# Redesigning a nanobody against a ubiquitin hydrolase

The target is ubiquitin carboxyl-terminal hydrolase from Aplysia californica: MASEQRWIPLESNPKVLNKYVHNLGMDAGWNFVDVFGLDPELLAMVPRPAAALVLLFPDDKETVNQLIGEYQSDYPDSLYYTKQTIGNACGTVAIVHALANNENVIPFDAAKHFKTFLEKTKPLNPEERAKHLEQDNLMGAAHGDCAQEGDTQAPSQDEHVKSHFVALVHCNGTLYELDGRKEAPVVHGTTSADTFLEDAAEVVKKFMARDPEI

The starting nanobody, numbered sequentially like the target, is: QVQLQESGGGLVQPGSSLRLSCAASGFGFEDDTFHWVRQAPGKGPEWVSIIVDDGDLANYATSVKGRFSISRDNPSKTLYLQMNSLRPEDSAVYYCARSPGGFVLMVMTNDPKYRGQGTQVTVSS

The predicted pose of the binder on its target:
Amino acid sequence: MASEQRWIPLESNPKVLNKYVHNLGMDAGWNFVDVFGLDPELLAMVPRPAAALVLLFPDDKETVNQLIGEYQSDYPDSLYYTKQTIGNACGTVAIVHALANNENVIPFDAAKHFKTFLEKTKPLNPEERAKHLEQDNLMGAAHGDCAQEGDTQAPSQDEHVKSHFVALVHCNGTLYELDGRKEAPVVHGTTSADTFLEDAAEVVKKFMARDPEI
Amino acid sequence: QVQLQESGGGLVQPGSSLRLSCAASGFGFEDDTFHWVRQAPGKGPEWVSIIVDDGDLANYATSVKGRFSISRDNPSKTLYLQMNSLRPEDSAVYYCARSPGGFVLMVMTNDPKYRGQGTQVTVSS
């Protein structure tokens, strides 16, 4: 059954997100790019290497939050995971997960804020990281609830529906879903730097299958 | 699991029209939202148009609004894009795709063309 709201995919505005992450210190050659679909032809449009996938979805249905994959409470120390607090925008949490788990691959400007934030929070547990993130004004995200603020418009029947942002990353050959609202990182099988995009796309297809009306 | 195949492209002169077709196979075509995306050589992909499952709502990128029309015929499981008043900047490979619904997807990647690397200036007499 279709939901009472007819959601039309909104084109995100990666320019805003990219300005945010570059101001935090991410190398200018690294960018977030839109993925318009998961068919092989559309995935082939995504430049390589692909280091993380972030997804934003409506948060007012329990079906889209049903667990797929397996919790890993004893995840390795090399995986950066933080909790989300009520005071944190979910987009900031997802972006921190994407950036922090790619510190070895992406150059970050040591004079900019993200590197400092990461150095201070790496030794902390996820709950402490979340408190530091909440108190960090420079890490505050402008876009956490705002997929609808893209430059290109699509029809929408409800502009106030809450949204949630989640990151997929890889660490030591494992594909992780990192969601600060969940109890722990979620494992989705094995992956590699070369196959991450395709492996992450298969996970997203499972998320979409939970409620095909979204 | 909808499989999609595009057709109807070609070489045309500016100001001409073309109609693209997208034939679907598999289940659920009539339940899905679809869109057209295009990619010009050397550029990133560009969203073009979207149409909801029953065809009641459609929308267009600003660059094509008023010139392009998306439609669907659910009995034949076919999606269409009517492209009128074509311009050289419309030259691209056009793809139809099942929309990821209310999911917005972005990938963090390294592509040198996103580094803001100068301006190509070509002067010809």
């Amino acid at each position: 059954m279709a939901s009472e709201q007819r959601w039309i995919p909104l084109e995100s505005n990666p320019k805003v997100l990219n300005k945010y992450v570059h101001n935090l210190g991410m190398d200018a050659g690294w960018n977030f790019v839109d993925v318009f679909g998961l068919d092989p032809e559309l995935l082939a449009m995504v430049p390589r290497p692909a280091a993380a996938l972030v997804l934003l979805f409506p948060d007012d249905k329990e079906t889209v939050n049903q667990l797929i994959g397996e919790y890993q409470s004893d995840y390795p120390d090399s995986l950066y995971y933080t909790k989300q607090t009520i005071g944190n925008a979910c987009g900031t949490v997802a972006i921190v997960h994407a950036l922090a788990n790619n510190e070895n691959v992406i150059p970050f400007d040591a004079a900019k804020h993200f590197k400092t934030f990461l150095e201070k929070t790496k030794p902390l547990n996820p709950e402490e990281r979340a408190k530091h993130l909440e108190q960090d004004n420079l890490m505050g995200a402008a876009h956490g609830d705002c997929a609808q603020e893209g430059d290109t418009q699509a029809p929408s029947q409800d502009e106030h529906v809450k949204s949630h942002f989640v990151a997929l990353v890889h660490c030591n050959g494992t594909l992780y879903e990192l969601d600060g609202r969940k109890e722990a990182p979620v494992v989705h099988g094995t992956t590699s730097a070369d196959t991450f995009l395709e492996d992450a796309a298969e996970v997203v297809k499972k998320f979409m299958a939970r409620d095909p009306e979204i | 699991q909808v499989q999609l195949q595009e057709s109807g492209g070609g070489l045309v002169q500016p100001g001409s029209s073309l109609r693209l077709s997208c034939a679907a196979s598999g289940f659920g075509f009539e339940d899905d939202t679809f869109h057209w995306v295009r990619q010009a050589p050397g550029k990133g992909p560009e969203w073009v148009s979207i149409i909801v499952d029953d065809g009641d709502l459609a929308n267009y990128a600003t660059s094509v609004k008023g010139r392009f029309s998306i439609s669907r015929d659910n009995p034949s499981k076919t999606l269409y894009l009517q492209m009128n008043s074509l311009r050289p900047e419309d030259s691209a490979v056009y793809y139809c795709a099942r929309s990821p619904g209310g999911f917005v997807l972005m990938v963090m990647t390294n592509d040198p063309k996103y580094r803001g690397q100068g301006t190509q200036v070509t002067v010809s007499s």

All structures and binding changes here are computed predictions, not measurements.

Trial 1. Once the binder's proline 100 and threonine 109 are mutated to leucine and tyrosine 114 to isoleucine, the predicted interaction is severely undermined. In the starting design, these CDR3 residues touch target Phe36 and Met208, Val33 and Pro47, and Asn31 and Val33, respectively. The variant has no reliable pose to explain the loss, and the starting sequence remains the working design.

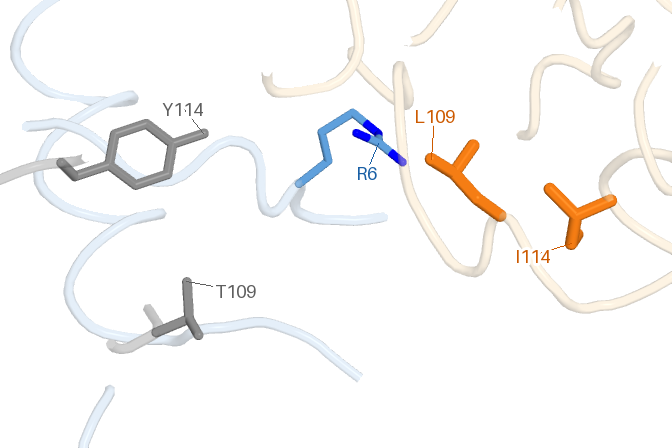
Threonine 109 to leucine and tyrosine 114 to isoleucine are overlaid near target Arg6, with old side chains gray, new ones orange and target residues blue. Each close-up shows one of several predicted models, with close polar atoms joined by dashes; the description keeps to bonds found in a majority of the models.

Trial 2. The binder bearing asparagine 110 to proline is predicted to stick about as well as the working design. Proline keeps this CDR3 position against target Trp30 and adds Arg48 and Pro49. Hydrophobic contacts lost elsewhere may offset that, and the mutation is not kept.

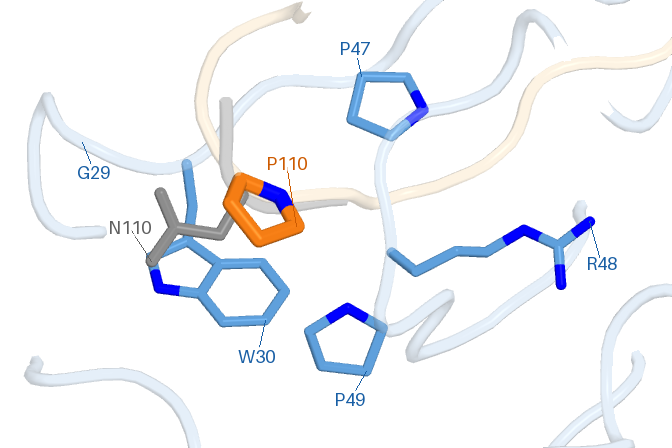
Asparagine 110 to proline, beside target Trp30, Arg48 and Pro49.

Trial 3. After proline 100 to leucine, methionine 108 to leucine and threonine 109 to alanine, the predicted affinity is higher. Leu100 extends its reach to target Gly37 and Leu38. Leu108 stays in the hydrophobic pocket around target Met26, Phe32 and Ile106 and adds Trp30, while Ala109 gives up threonine's hydrogen bonds to the target backbone at Pro47 and Pro49. The leucines may fit better, though no mutation is isolated. All three carry forward.

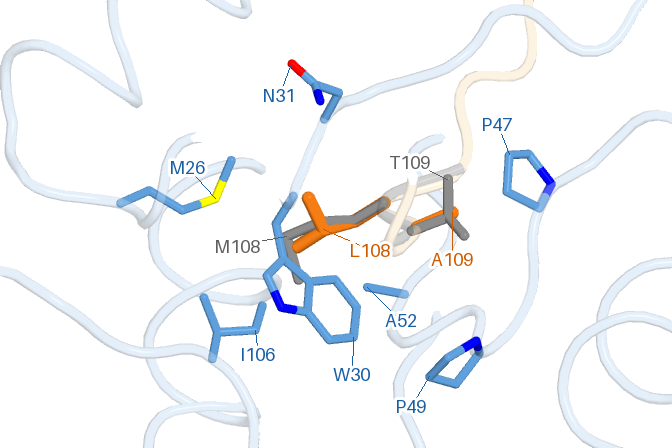
Methionine 108 to leucine and threonine 109 to alanine, among target Met26, Trp30 and Pro47.

Trial 4. Once aspartate 54 is mutated to lysine and alanine 109 to isoleucine, the modelled interaction is roughly preserved. In CDR2, Lys54 trades a salt bridge with target Arg6 for one with Glu4, so it still has one attractive and one repulsive neighbor. Ile109 adds target Val33 and Ala50, but binder Asn110 loses its hold on target Pro49. Neither mutation is kept.

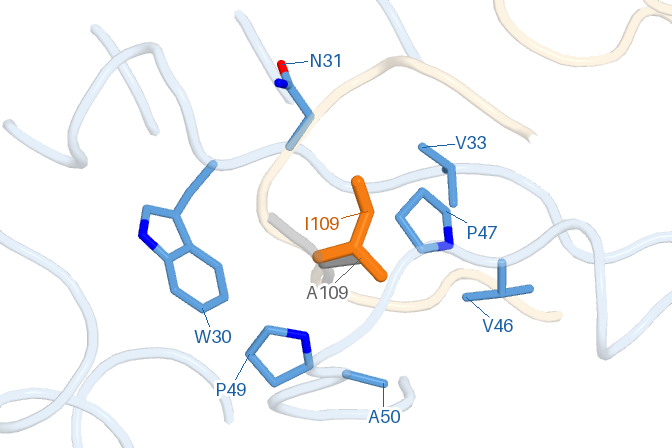
Alanine 109 to isoleucine, near target Val33, Pro47 and Ala50.

Trial 5. The binder bearing valine 52 to arginine, phenylalanine 103 to tyrosine and leucine 105 to isoleucine is expected to stick slightly worse than the working design. Arg52 in CDR2 hydrogen-bonds to the backbone of target Arg6 but brings two positive charges together. In CDR3, Tyr103 loses target Phe207, and Ile105 exchanges target Leu55 for Leu38 and Val204. Any of these could contribute, and all are dropped.

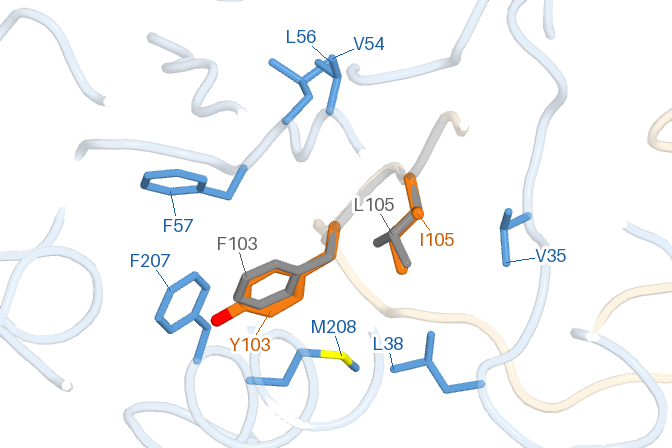
Leucine 105 to isoleucine and phenylalanine 103 to tyrosine, with target Val35, Leu38, Phe57 and Phe207.

Trial 6. After methionine 106 to isoleucine, leucine 108 to tyrosine and asparagine 110 to tyrosine, the computed affinity is far lower. All three old residues form backbone hydrogen bonds with the target. Tyrosine may be too bulky for the pocket that holds Leu108, but without a dependable pose that is a guess. The working design stands.

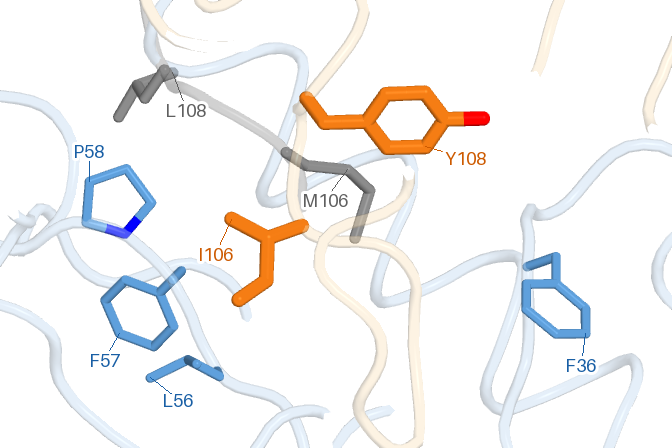
Leucine 108 to tyrosine and methionine 106 to isoleucine, overlaid near target Phe36, Leu56 and Phe57.

Trial 7. Once asparagine 110 is mutated to leucine, the predicted interaction is strengthened. Leucine retains the contacts with target Trp30 and Pro49, including the backbone hydrogen bond to Pro49, and adds Gly29. A nonpolar side chain plausibly suits those two rings better than an amide does. Leu110 joins the working design.

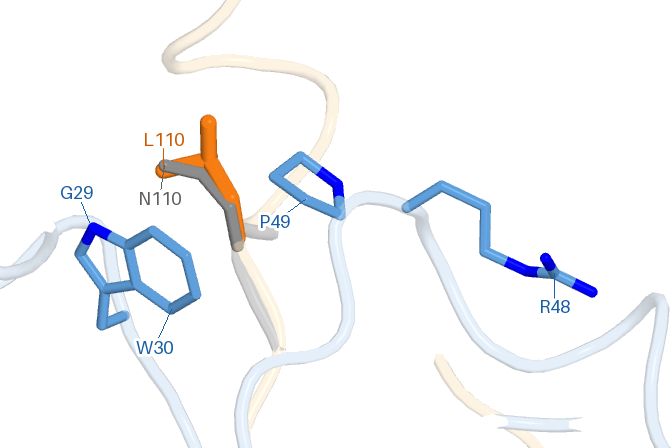
Asparagine 110 to leucine, beside target Gly29, Trp30 and Pro49.

Trial 8. The binder bearing valine 104 to lysine is predicted to stick about as well as the working design. Lysine keeps the backbone hydrogen bond to target Leu56, bonds to Ser12 and forms a salt bridge with Asp151. Meanwhile binder Asp53 loses its bridge to target Arg6, perhaps cancelling the gain. Valine stays.

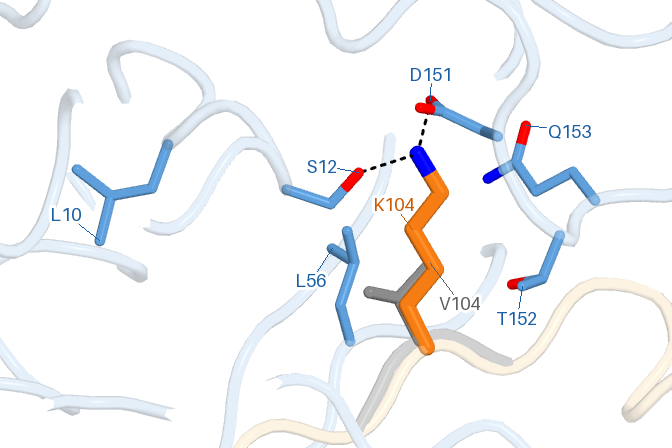
Valine 104 to lysine, with target Ser12, Leu56 and Asp151.

Trial 9. After valine 107 to isoleucine and tyrosine 114 to glutamine, the expected affinity is lower. Ile107 meets the same target residues as valine, including Val35, Leu53 and Leu197, so its extra carbon may crowd an already full pocket. Gln114 adds target Ala28 but lacks tyrosine's ring. The contacts do not settle the cause, and both are discarded.

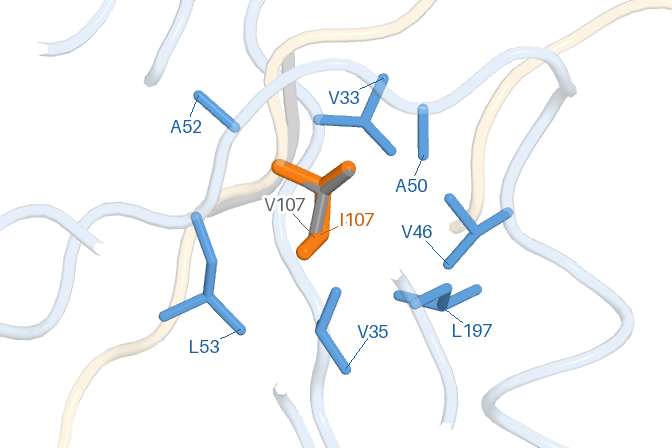
Valine 107 to isoleucine, among target Val35, Val46, Leu53 and Leu197.

Trial 10. Once phenylalanine 103 is mutated to tyrosine, methionine 106 to isoleucine and aspartate 111 to lysine, the modelled interaction is probably undermined. Tyr103 again loses target Phe207. Ile106 swaps target Leu17 and Phe165 for side-chain contacts with Val33, Asp34 and Val54, while Lys111 gains a hydrogen bond to the backbone of target Ala28. Their effects cannot be separated, and none is kept.

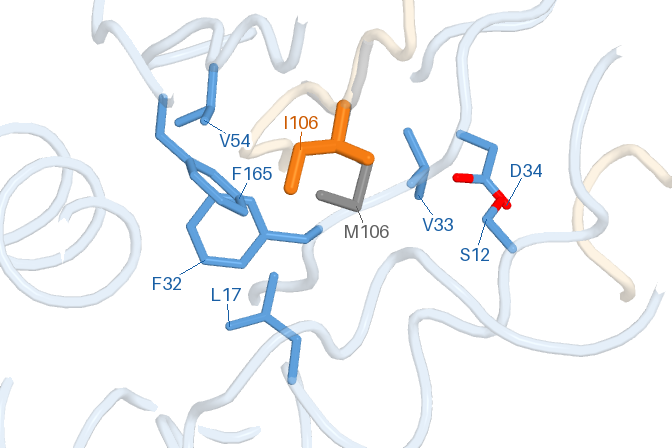
Methionine 106 to isoleucine, with target Leu17, Phe32, Val54 and Phe165.

Trial 11. The binder bearing leucine 105 to isoleucine and leucine 110 to proline is expected to stick about as well as the working design. Ile105 keeps its hydrophobic neighbors and adds target Leu38. Pro110 gains target Pro47 and Arg48 but loses Gly29 and the hydrogen bond to Pro49, consistent with proline having no backbone NH. The trade looks even, and neither is adopted.

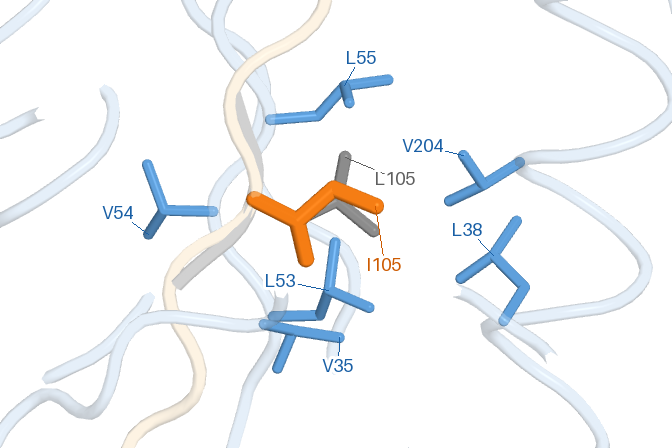
Leucine 105 to isoleucine, among target Val35, Leu38, Leu53 and Leu55.

Trial 12. After threonine 33 to aspartate, aspartate 53 to alanine and serine 99 to aspartate, the predicted affinity is about the same. Target Arg6 loses its salt bridge with CDR2's Asp53 and pairs instead with Asp33 in CDR1 and Asp99 in CDR3. Binder His35 also lets go of target Phe36. Rearranging the charges brings no net benefit, so the working design is unchanged.

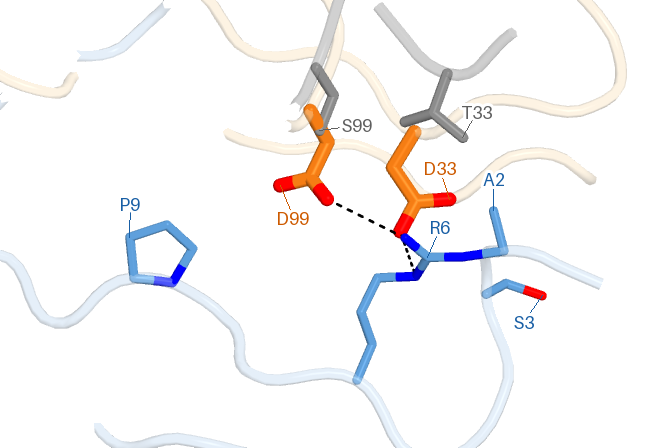
Threonine 33 and serine 99 to aspartate, near target Ser3 and Arg6.

Trial 13. Once aspartate 53 is mutated to alanine, valine 104 to arginine and alanine 109 to glutamate, the computed interaction is roughly preserved. The bridge to target Arg6 disappears, while Arg104 forms one with target Asp34 and hydrogen-bonds to Ser12. Glu109 adds contact with target Val33 and Val46. One ion pair may simply replace another, and the set is left behind.

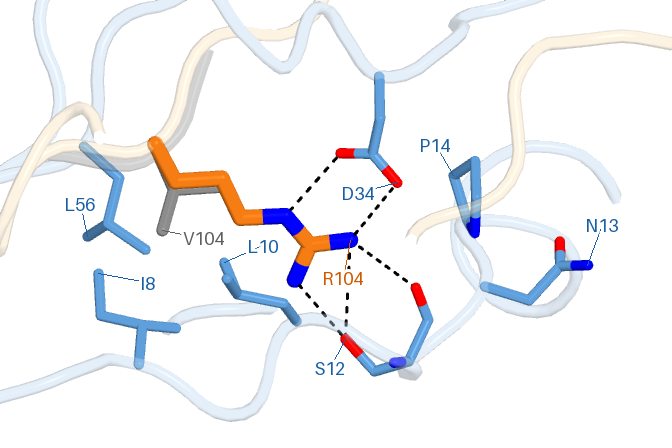
Valine 104 to arginine, with target Ser12, Asp34 and Leu56.

Trial 14. The binder bearing methionine 106 to isoleucine and alanine 109 to isoleucine is predicted to stick far worse than the working design. Beforehand, Met106 rests against target Leu17, Phe32 and Phe165, and Ala109 against target Pro47. The variant cannot be placed with confidence. Each mutation has appeared earlier in a docked binder, so the contacts leave this loss unexplained. The pair is rejected.

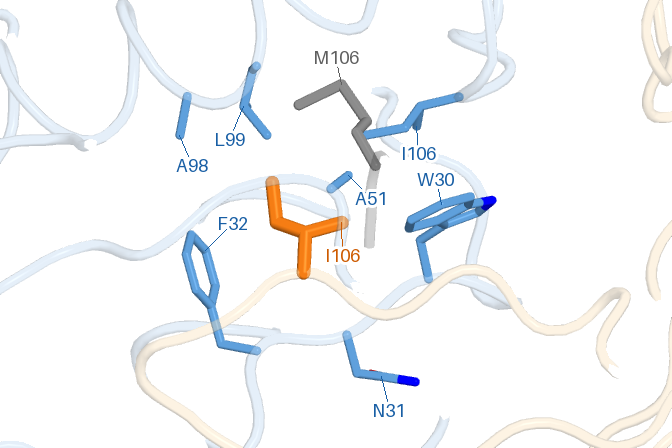
Methionine 106 to isoleucine, overlaid near target Trp30, Phe32 and Ala98.

Trial 15. After valine 104 to lysine, alanine 109 to isoleucine and proline 112 to glycine, the modelled affinity is higher. Lys104 now forms a salt bridge with target Asp34, Ile109 spreads across target Val33, Pro47 and Ala50, and Gly112 only grazes target Pro47, where proline made steady contact. The first two appeared in neutral trials, so glycine's flexibility may help them settle, though it is not tested alone. All three carry forward.

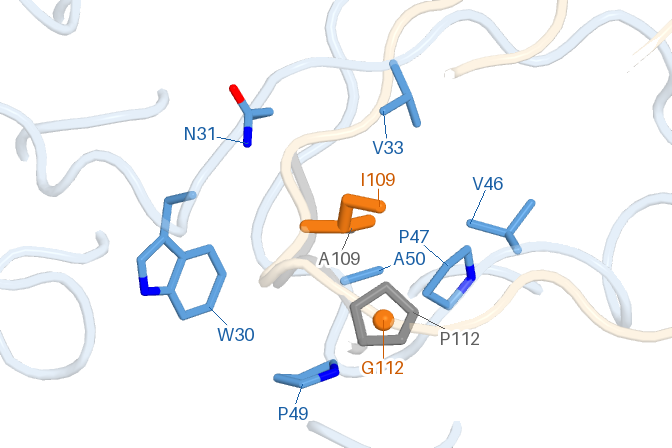
Alanine 109 to isoleucine and proline 112 to glycine, near target Val33, Pro47 and Ala50.

Trial 16. Once valine 52 is mutated to arginine, leucine 105 to threonine and isoleucine 109 to proline, the predicted interaction is severely undermined. Val52 has no steady contact to lose, but Leu105 lies against target Leu53, Leu55 and Val204, a greasy setting for threonine's hydroxyl. Proline could also disrupt the backbone pairing of position 109 with target Asn31. No trustworthy pose confirms either idea, and the working design stands.

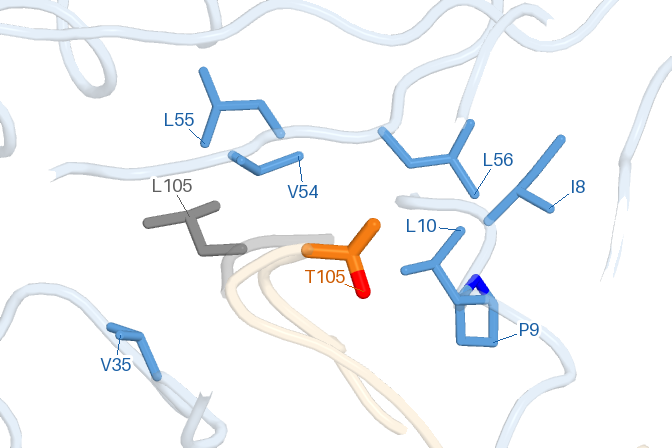
Leucine 105 to threonine, with target Val35, Val54 and Leu55.

Trial 17. The binder bearing valine 52 to phenylalanine, glycine 102 to methionine and phenylalanine 103 to tyrosine is expected to stick worse than the working design. Phe52 finds no steady partner. Met102 touches target Pro58 and Ile214 but forfeits glycine's backbone hydrogen bond to Ile214. Tyr103 bonds to the backbone of target Phe207 instead of packing against it. Either exchange may be costly, and nothing is kept.

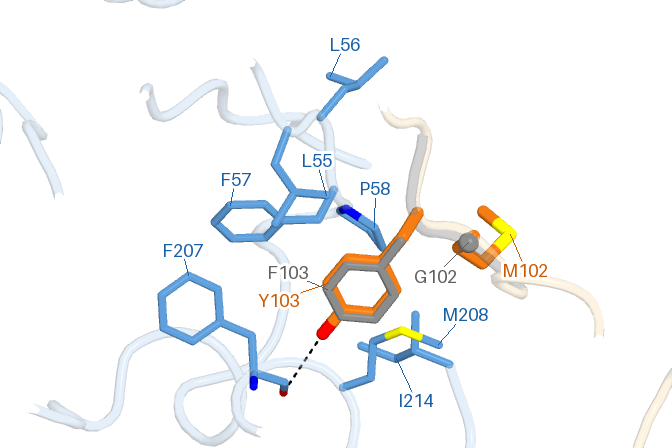
Phenylalanine 103 to tyrosine and glycine 102 to methionine, with target Pro58, Phe207 and Ile214.

Trial 18. After methionine 106 to isoleucine and leucine 110 to proline, the predicted affinity is higher. Ile106 leaves target Leu17 and lies along Phe32, Val33, Asp34 and Val54, while Pro110 trades target Gly29 for Arg48. Isoleucine favors extended backbones, and proline may stiffen the loop cheaply, since Leu110 no longer hydrogen-bonds to target Pro49. Both are kept. The binder now holds the isoleucine pair from trial 14, suggesting that its effect depends on neighboring residues.

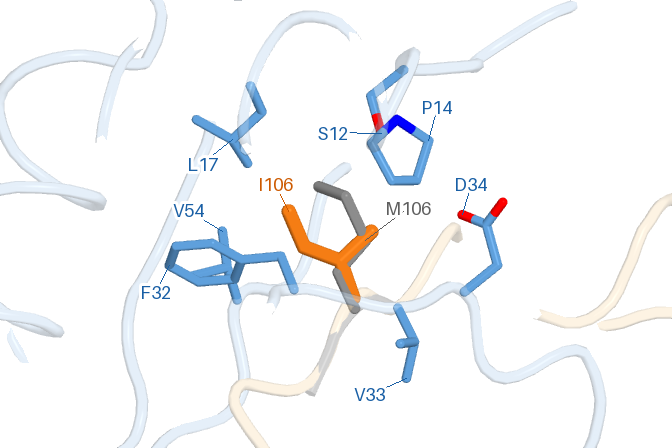
Methionine 106 to isoleucine, beside target Phe32, Val33, Asp34 and Val54.

Trial 19. Once aspartate 56 and lysine 104 are mutated to tryptophan and proline 110 to tyrosine, the computed interaction is severely undermined. Asp56 in CDR2 has no steady contact, but Lys104 pairs with target Asp34 and Pro110 nestles against target Trp30 and Pro49. Lost charge and added bulk are plausible causes, though the new pose is too uncertain to tell. All three are dropped.

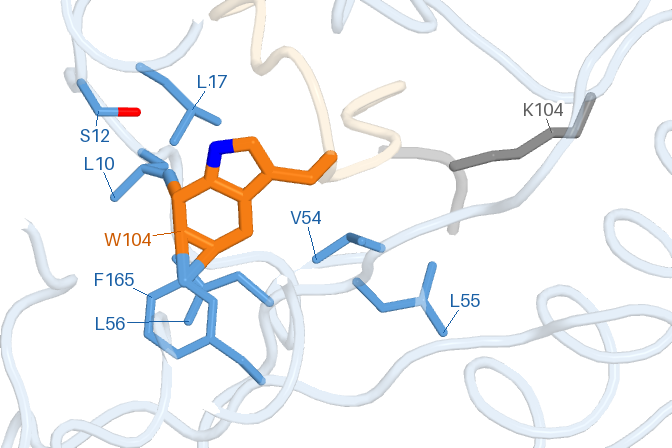
Lysine 104 to tryptophan, overlaid near target Ser12, Leu56 and Phe165.

The best design comes from trial 18 and is predicted to bind far better than the start: QVQLQESGGGLVQPGSSLRLSCAASGFGFEDDTFHWVRQAPGKGPEWVSIIVDDGDLANYATSVKGRFSISRDNPSKTLYLQMNSLRPEDSAVYYCARSLGGFKLIVLIPDGKYRGQGTQVTVSS

It carries Leu100, Lys104, Ile106, Leu108, Ile109, Pro110 and Gly112, all in CDR3.

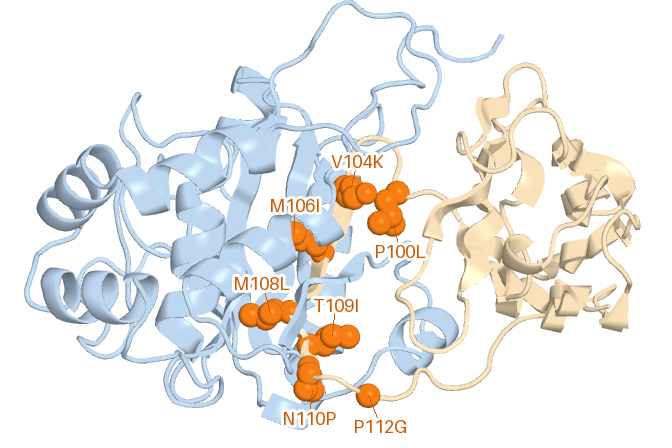
The final complex, with the target pale blue, the binder pale orange and the mutated side chains as orange spheres.

For this target, the predictions favor an extended CDR3 whose backbone, from 104 to 109, pairs with target residues 31 to 35 on one side and 51 to 56 on the other. Its side chains are mostly hydrophobic and moderate in size. Leu105 and Val107 cover target Val35 and Leu53, Ile106 and Leu108 meet target Phe32, and Ile109 rests on target Pro47. On the flanks, Leu100 joins the binder's framework around target Phe36, Phe103 meets target Phe57 and Phe207, and leucine or proline at 110 suits target Trp30 and Pro49. Binder Lys104 and Asp53 complement target Asp34 and Arg6, although new salt bridges do not reliably raise predicted affinity.

The predictions disfavor combinations with tyrosine at 103, large aromatics at 104, 108 or 110, threonine at 105, isoleucine at 107 or proline at 109, though none of these is tested alone. They also favor judging CDR3 mutations together, since a change that is neutral or part of a loss in one setting can be part of a gain in another.